Designing a nanobody against the Mediator subunit 15 KIX domain

The target is a KIX domain-containing Mediator complex subunit 15 protein from filarial nematodes (Filarioidea), and the sequence may cover just one domain of it.

Target sequence: MFPWRQELSRERRLFILQRIRLILISGRCSWAQAIPSIDLHASLVAAERRAYDHARTFDSYVCLIFTFASHEARRRLQLQQRQQQMQEREVRGELSSDVSENAQL

Starting nanobody (VHH): QVQLVESGGGLVQAGGSLRLSCAASGYTSGIGLMGWYRQAPGKERELVAGILIRDGRTYYADSVKGRFTISRDNAKNTVYLQMNSLKPEDTAVYYCAALRPREDLELYWGQGTQVTVSS

Here is the predicted structure of the unmutated complex.
């Protein structure tokens, strides 16, 4: 679709992900330090796929990975917190049958 | 090598507006992304808005869509965050960030500017 992708190897894509992961972990991105490493990895993979599909240039591809990873990680934290609240309500008998998964995707 | 200086924070009533500025200086060649994060006390720093410097595409957190607008002045190496319809929940320290996607991929942060929204 976009021409810059034809020259971007799988090895280069993995290298960029690794660099962004290091920046997120070592920087002042407290959200990246607050989530489990498996969720950060999943967020980065999802962000890279989205950036690969939407970026018009290599530079924007790199920048979009960072941007989308921030959004995806926050979404995962919010879902995790919502699920914990639902589990706590079920233990108390407040939401015995109303747990819904209709808006996830 | 890159310095980011935020300005424009302050105290404002709920429903009011503020405009933040972030000026980049030093080795600014090759900055590809600038944006705003915010951190409320006891919370994680979160993305508010970002702008791709070359093509102007913008991205917003869901909580600020329709109220906040990020813009750029490339001649001044400055980005702005126009914040309208402010809520007490918007109270935070706002940090500017800049990313260079090449030349060893680097992320830079400002020192932050306080925004306080009173009810």
């Amino acid at each position: 679709m976009f021409p810059w992708r034809q020259e971007l190897s799988r090895e280069r894509r993995l290298f960029i992900l690794q660099r962004i992961r290091l920046i997120l972990i070592s920087g002042r991105c407290s959200w990246a330090q607050a989530i489990p490493s498996i969720d950060l990895h999943a967020s980065l993979v999802a962000a890279e796929r989205r950036a690969y599909d939407h970026a018009r240039t290599f530079d924007s591809y790199v920048c979009l990975i960072f941007t989308f990873a921030s959004h995806e990680a926050r979404r995962r934290l919010q879902l995790q917190q919502r699920q914990q609240q639902m589990q706590e309500r079920e233990v108390r008998g407040e939401l015995s049958s109303d747990v819904s998964e209709n808006a996830q995707l | 090598q890159v310095q980011l200086v935020e300005s424009g924070g302050g105290l404002v009533q709920a429903g009011g507006s503020l405009r933040l500025s972030c000026a980049a200086s030093g080795y600014t060649s090759g900055i590809g992304l600038m944006g705003w994060y915010r951190q409320a006390p006891g919370k994680e720093r979160e993305l508010v808005a970002g702008i791709l410097i070359r093509d102007g595409r913008t991205y917003y957190a869901d909580s600020v869509k329709g109220r906040f607008t990020i813009s750029r002045d490339n001649a001044k190496n400055t980005v702005y965050l126009q914040m309208n319809s402010l809520k007490p929940e918007d109270t935070a320290v706002y940090y500017c960030a800049a990313l260079r996607p090449r030349e060893d991929l680097e992320l830079y942060w400002g020192q932050g500017t306080q925004v306080t929204v009173s009810s």

The site is mostly helical, taking in target residues from I16 to A34 and from H54 to Q78. Numbering runs sequentially along each chain, without an antibody scheme. Nothing here is measured in a laboratory: structures and effects alike are computed predictions. Each step makes substitutions in the baseline, the best nanobody so far.

1. What does L33V in CDR1 do? Prediction: The modelled interface deteriorates sharply. The binder's L33 rests against target C63 and F66, whereas the valine variant has no reliable placement. Valine is also hydrophobic, but is shorter and branches near the backbone, so it may not reach this surface. L33 stays.

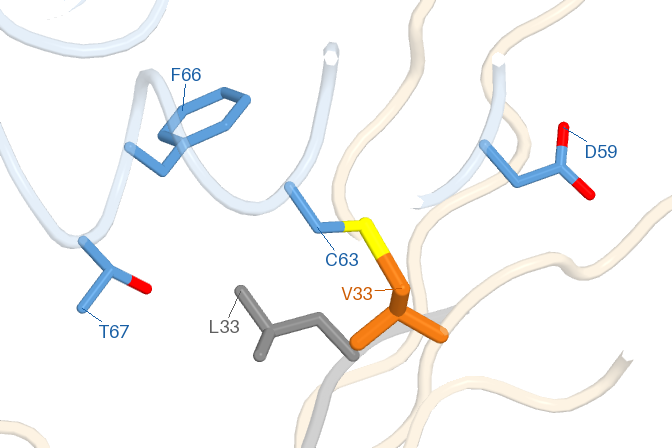
L33V near target D59, C63, F66 and T67, with the old side chain gray, the new one orange and target residues blue. Dashes in these pictures mark polar contacts in a single prediction; the text counts only contacts that most of the models share.

2. How does L52F+D55E+L105Y+L107K, across CDR2 and CDR3, fare? Prediction: The effect is strongly negative, with no dependable pose. In the baseline, L52 meets target C63 and L64, D55 grazes S60, L105 lies against R19, I23 and V62, and L107 covers I23 and F66. Larger rings or a charged lysine could disturb this largely nonpolar fit, but their effects cannot be separated. None is kept.

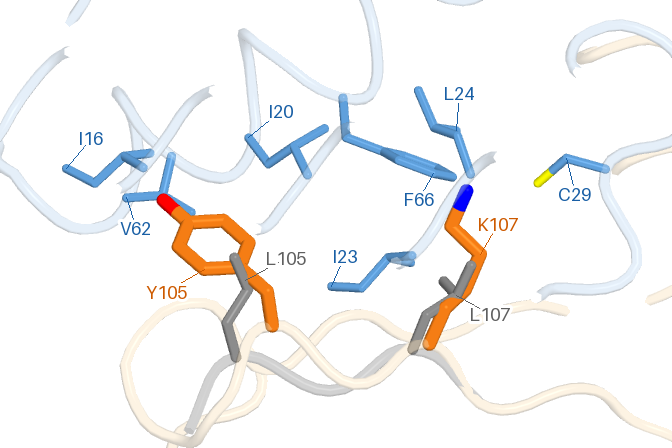
L105Y+L107K overlaid on the baseline pose, near target I20, I23, V62 and F66.

3. What about L52F+E103R+L105M+L107E in the same loops? Prediction: Computed affinity decreases greatly. The same three contacting leucines change, along with E103, which has no stable target partner. Glutamate seems a poor match for target I23 and F66, although the pose is too uncertain to confirm this. The baseline stands.

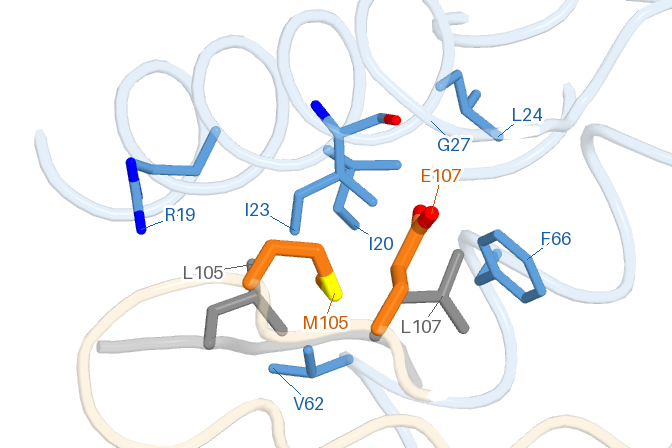
L105M+L107E overlaid on the baseline pose, near target R19, I23, V62 and F66.

4. What follows from L99S in CDR3? Prediction: The predicted effect is large and negative. Like L33, the binder's L99 sits against target C63 and F66. Small, polar serine probably leaves that hydrophobic surface uncovered, and the model cannot settle on a complex. Leucine is retained.

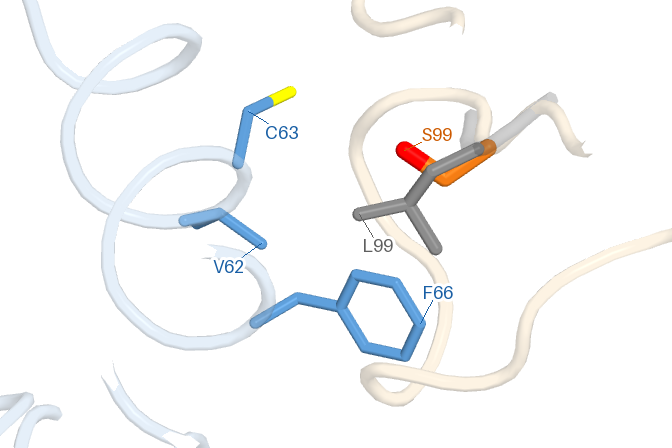
L99S overlaid on the baseline pose, near target V62, C63 and F66.

5. How does G32H+D55H+R102Y+D104N, spanning all three CDRs, compare? Prediction: The modelled interface deteriorates severely, and placement becomes unreliable. Baseline G32 and D55 only brush target C63 and S60. R102 lies against F58 and forms a salt bridge with D59, while the D104 backbone hydrogen-bonds to R19. Crowding at 32 or losing the salt bridge might contribute. The set is dropped.

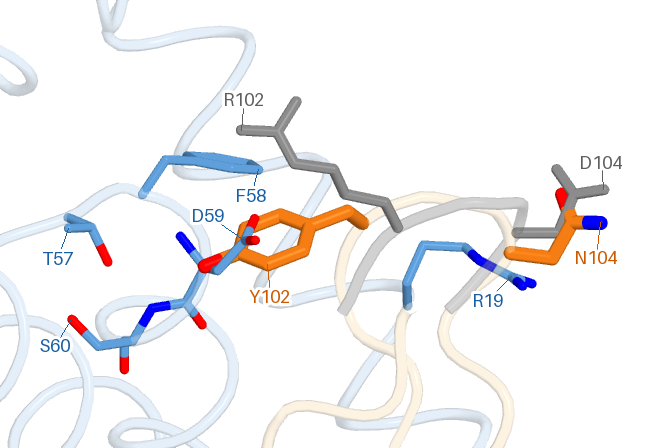
R102Y+D104N overlaid on the baseline pose, near target R19, F58 and D59.

6. What happens with P101A in CDR3? Prediction: Expected affinity decreases. The binder's proline nestles against target D59, V62 and C63, and the alanine variant lacks a trustworthy pose. Proline offers a nonpolar ring and restrains the backbone, so alanine may sacrifice both contact and loop shape. P101 stays.

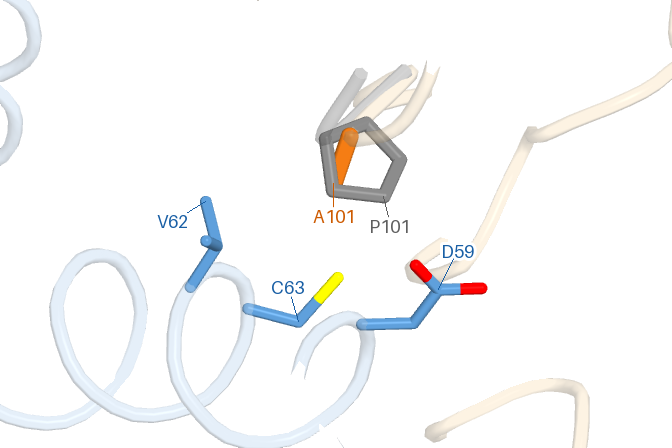
P101A near target D59, V62 and C63.

7. Where does L52Y+R57Y+L105M+L107V in CDR2 and CDR3 lead? Prediction: The effect is strongly negative. The leucines facing target L64, V62, I23 and F66 all change shape, as does R57, which skims H54 and L64. Every replacement has nonpolar surface, yet no convincing complex forms, suggesting that shape matters too. No single culprit can be named, and the baseline holds.

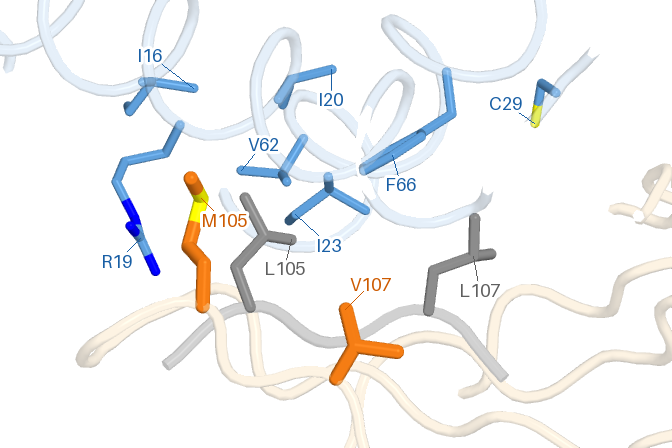
L105M+L107V near target R19, I23, V62 and F66.

8. What is the effect of L33D in CDR1? Prediction: Modelled affinity decreases steeply, with no settled pose. Aspartate would put a negative charge where leucine meets target C63 and F66, and shedding its surrounding water is probably costly. With step 1, this suggests that the position needs both reach and nonpolar character. The substitution is discarded.

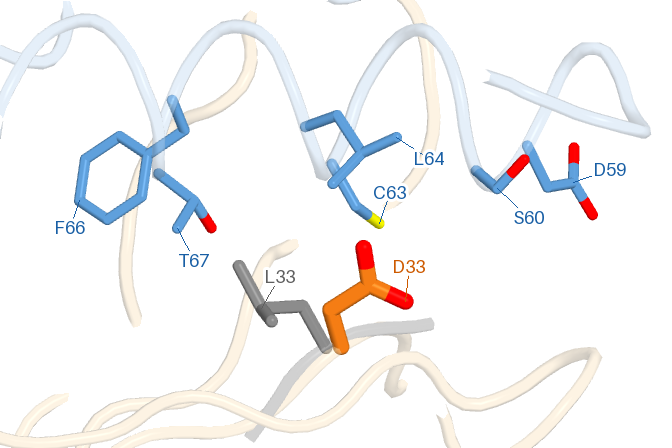
L33D overlaid on the baseline pose, near target D59, C63 and F66.

9. How does L107Y in CDR3 perform? Prediction: The modelled interface deteriorates. Tyrosine keeps the leucine's contacts with target I23 and F66 and also reaches C29. The contacts therefore do not explain the decline, though the larger, flat ring may fit less comfortably. L107 remains.

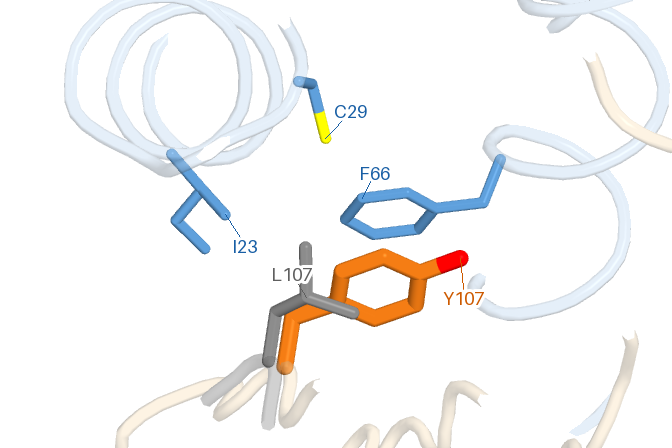
L107Y near target I23, C29 and F66.

10. What comes of G32W in CDR1? Prediction: The effect is negative by a wide margin. The binder's glycine only just reaches target C63, and the tryptophan variant cannot be placed with confidence. There may be no room for the ring, or the loop may need glycine's backbone freedom. G32 is kept.

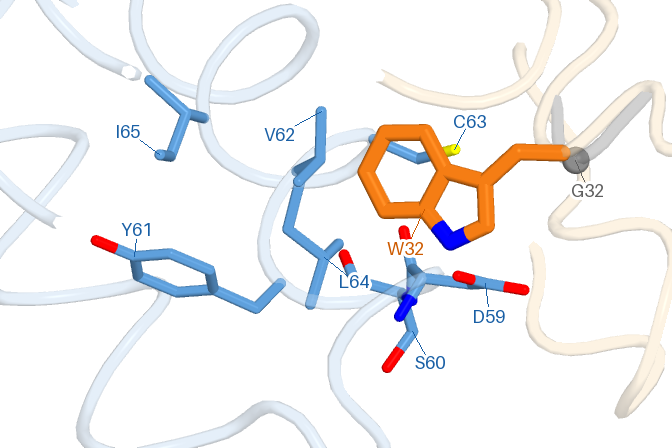
G32W overlaid on the baseline pose, near target D59, S60, C63 and L64.

11. What does D104E in CDR3 do? Prediction: Computed affinity increases. The backbone hydrogen bond from D104 to target R19 gives way to a glancing contact, with no salt bridge. Elsewhere, binder Y37 gains contact with target W31, and L105 with I20. The longer side chain may help indirectly, by letting the nanobody settle differently. D104E joins the baseline.

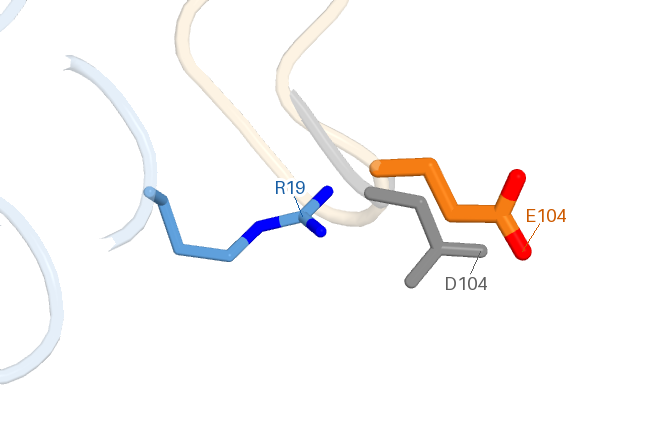
D104E beside target R19.

12. How does L52I+R102K+L105G+L107A in CDR2 and CDR3 fare? Prediction: The modelled interface deteriorates greatly, leaving no credible pose. L52 now touches target L64, and R102 pairs with D59. Their replacements are conservative, but glycine and alanine strip most of the side-chain cover from I20, I23, V62 and F66. That is a plausible cause, though it is not isolated. Nothing carries forward.

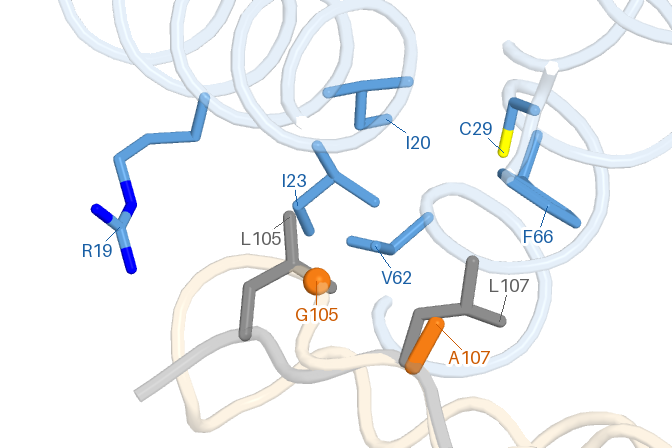
L105G+L107A overlaid on the baseline pose, near target I20, I23, V62 and F66.

13. What about S29Y+T58A+E103G+L105I, across all three CDRs? Prediction: The effect is positive. Binder positions 29, 58 and 103 have no persistent target contact before or after. I105 keeps target I23 and V62 but gives up R19 and I20. Binder R57 trades a hydrogen bond to the H54 backbone for contact with R56. These contacts offer no clear explanation, and no one substitution can take the credit. All four enter the baseline.

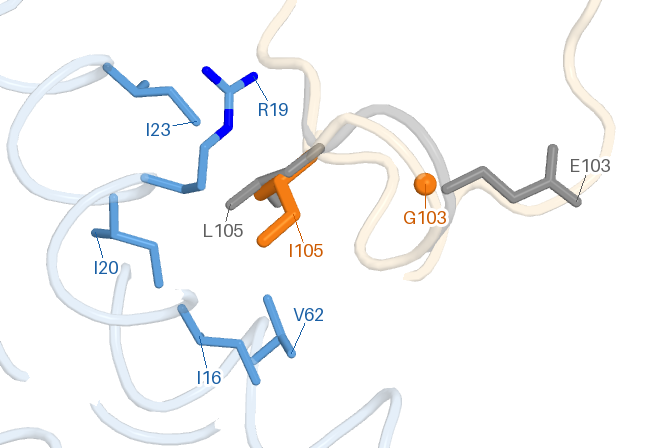
L105I+E103G near target I16, R19, I20, I23 and V62.

14. What follows from R102Y alone, in CDR3? Prediction: Expected affinity decreases. Tyrosine still touches target D59 and hydrogen-bonds to it, but the salt bridge and the F58 contact are gone. The binder's R45 also loses its backbone hydrogen bond to target S30. A rigid ring may adapt less well here than arginine's flexible chain. R102 stays.

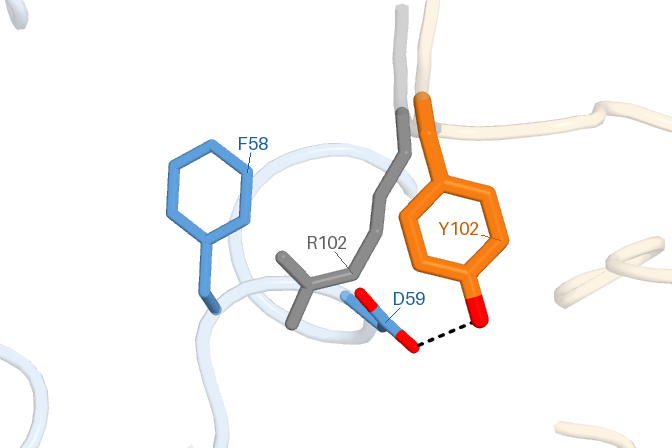
R102Y beside target F58 and D59.

15. How does L99M+R102H+E104Q+I105Q, all in CDR3, compare? Prediction: The effect is heavily negative, and the pose is unresolved. In the baseline, L99 covers target V62, C63 and F66, R102 pairs with D59, the E104 backbone bonds to R19, and I105 meets I23 and V62. Polar glutamine at 105 seems ill suited to those last two, but any of the substitutions could contribute. The baseline is unchanged.

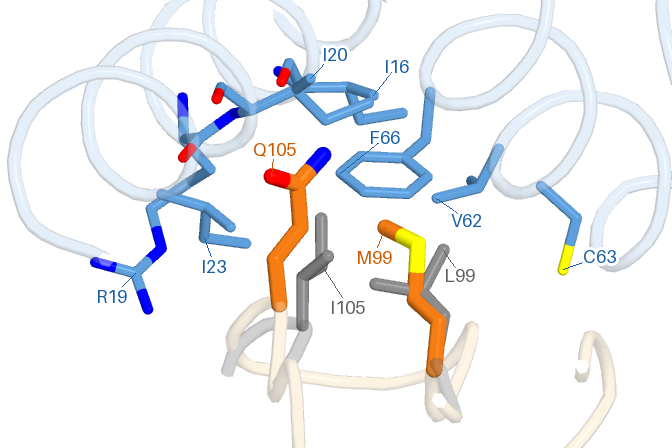
I105Q+L99M overlaid on the baseline pose, near target I23, V62, C63 and F66.

16. What happens with L33R in CDR1? Prediction: Modelled affinity decreases drastically. L33 contacts target C63 in this baseline, and the arginine variant has no reliable placement. Arginine has ample reach but adds bulk and charge. Together with valine and aspartate, it suggests a snug spot suited to a nonpolar side chain of leucine's size, so L33 is retained.

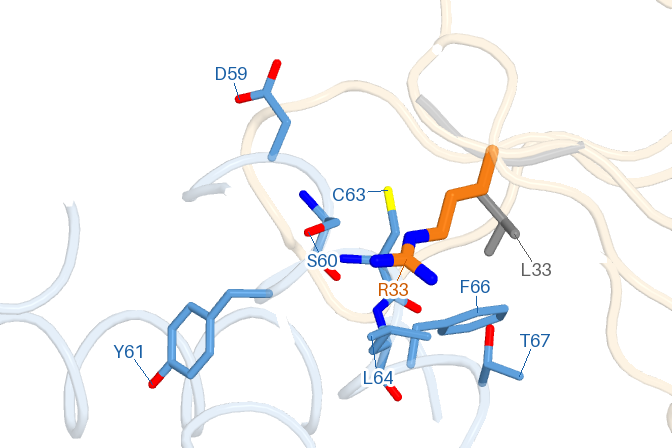
L33R overlaid on the baseline pose, near target D59, C63 and F66.

17. What is the effect of R102L in CDR3? Prediction: The modelled interface deteriorates. Leucine still lies against target F58 and D59, and binder L33 regains contact with F66, but the salt bridge disappears. Nonpolar contact alone seems insufficient, perhaps because the D59 carboxylate loses its polar partner. Arginine is kept.

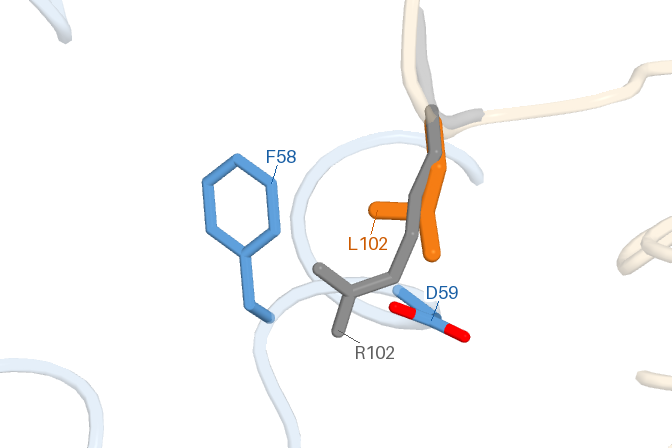
R102L beside target F58 and D59.

18. Where does R57W+L99N+R102F+L107V in CDR2 and CDR3 lead? Prediction: The effect is strongly negative, with no dependable complex. Replacing R57 removes a positive charge close to target R56. However, asparagine puts a polar group by V62, C63 and F66, phenylalanine cannot form a salt bridge with D59, and valine shortens the reach toward I23 and F66. These costs may outweigh any relief from repulsion. The set is not adopted.

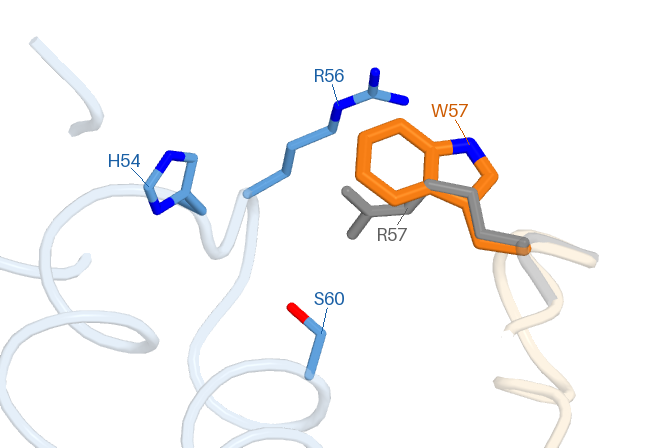
R57W overlaid on the baseline pose, near target H54, R56 and S60.

19. How does R102Q in CDR3 perform? Prediction: Computed affinity is essentially unchanged. Glutamine loses the F58 contact and replaces the salt bridge with a hydrogen bond to target D59. Elsewhere, binder G110 gains a backbone hydrogen bond to target R28, while R45 comes near that same positive residue. Given the tyrosine and leucine results, a flexible polar partner for D59 may suffice without a charge. R102 stays in the baseline.

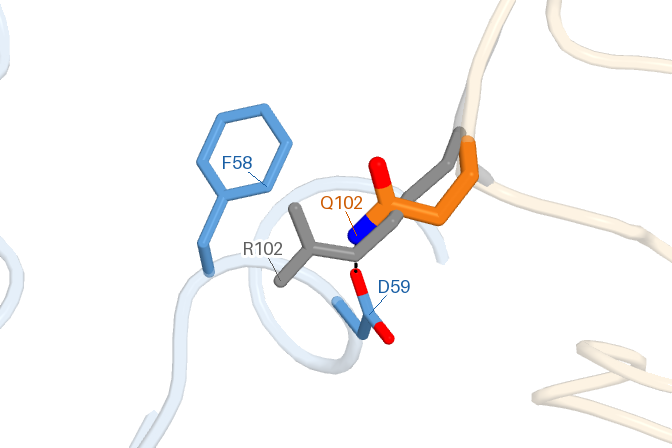
R102Q beside target F58 and D59.

The best design overall comes from step 13 and carries S29Y+T58A+E103G+D104E+L105I. Its predicted interface is far better than the starting one, although confidence in it is only moderate.

Final nanobody: QVQLVESGGGLVQAGGSLRLSCAASGYTYGIGLMGWYRQAPGKERELVAGILIRDGRAYYADSVKGRFTISRDNAKNTVYLQMNSLKPEDTAVYYCAALRPRGEIELYWGQGTQVTVSS

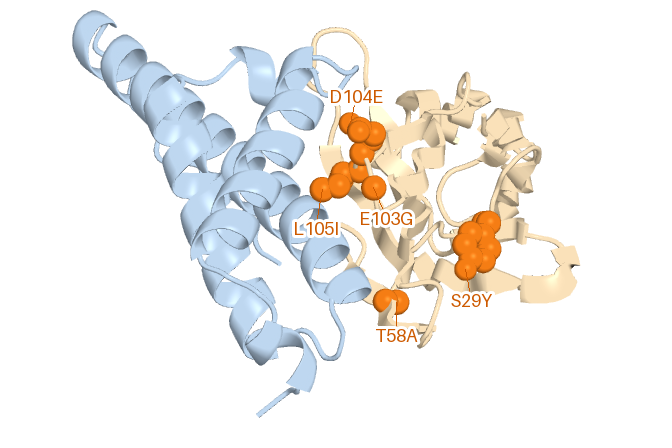
The final complex, with the target pale blue, the binder pale orange and side chains that differ from the start as orange spheres.

What does this target want from a binder? The predictions favor well-fitted aliphatic side chains over target I23, V62, C63, L64 and F66. Single substitutions support leucine at binder positions 33, 99 and 107, proline at 101 and glycine at 32. Evidence for L52 and I105 is weaker, since those positions change only in groups. At the polar edge, the predictions favor arginine or glutamine at 102, facing target D59, and glutamate over aspartate at 104, beside R19.

Other binder contacts complete the modelled interface but are untested by substitution. Y59 lies against target L64, T67 and F68, Y37 meets F66 and S70, and W109 covers R28 and C29. E44 and R45 hydrogen-bond to S30, and E46 touches R74.

The predictions argue against shortening or charging position 33, serine at 99, alanine at 101, bulky rings at 32 or 107, and tyrosine or leucine at 102. Every variant that replaces several of the contacting leucines together also fares much worse, so the modelled gains favor preserving the hydrophobic center and making modest changes around it.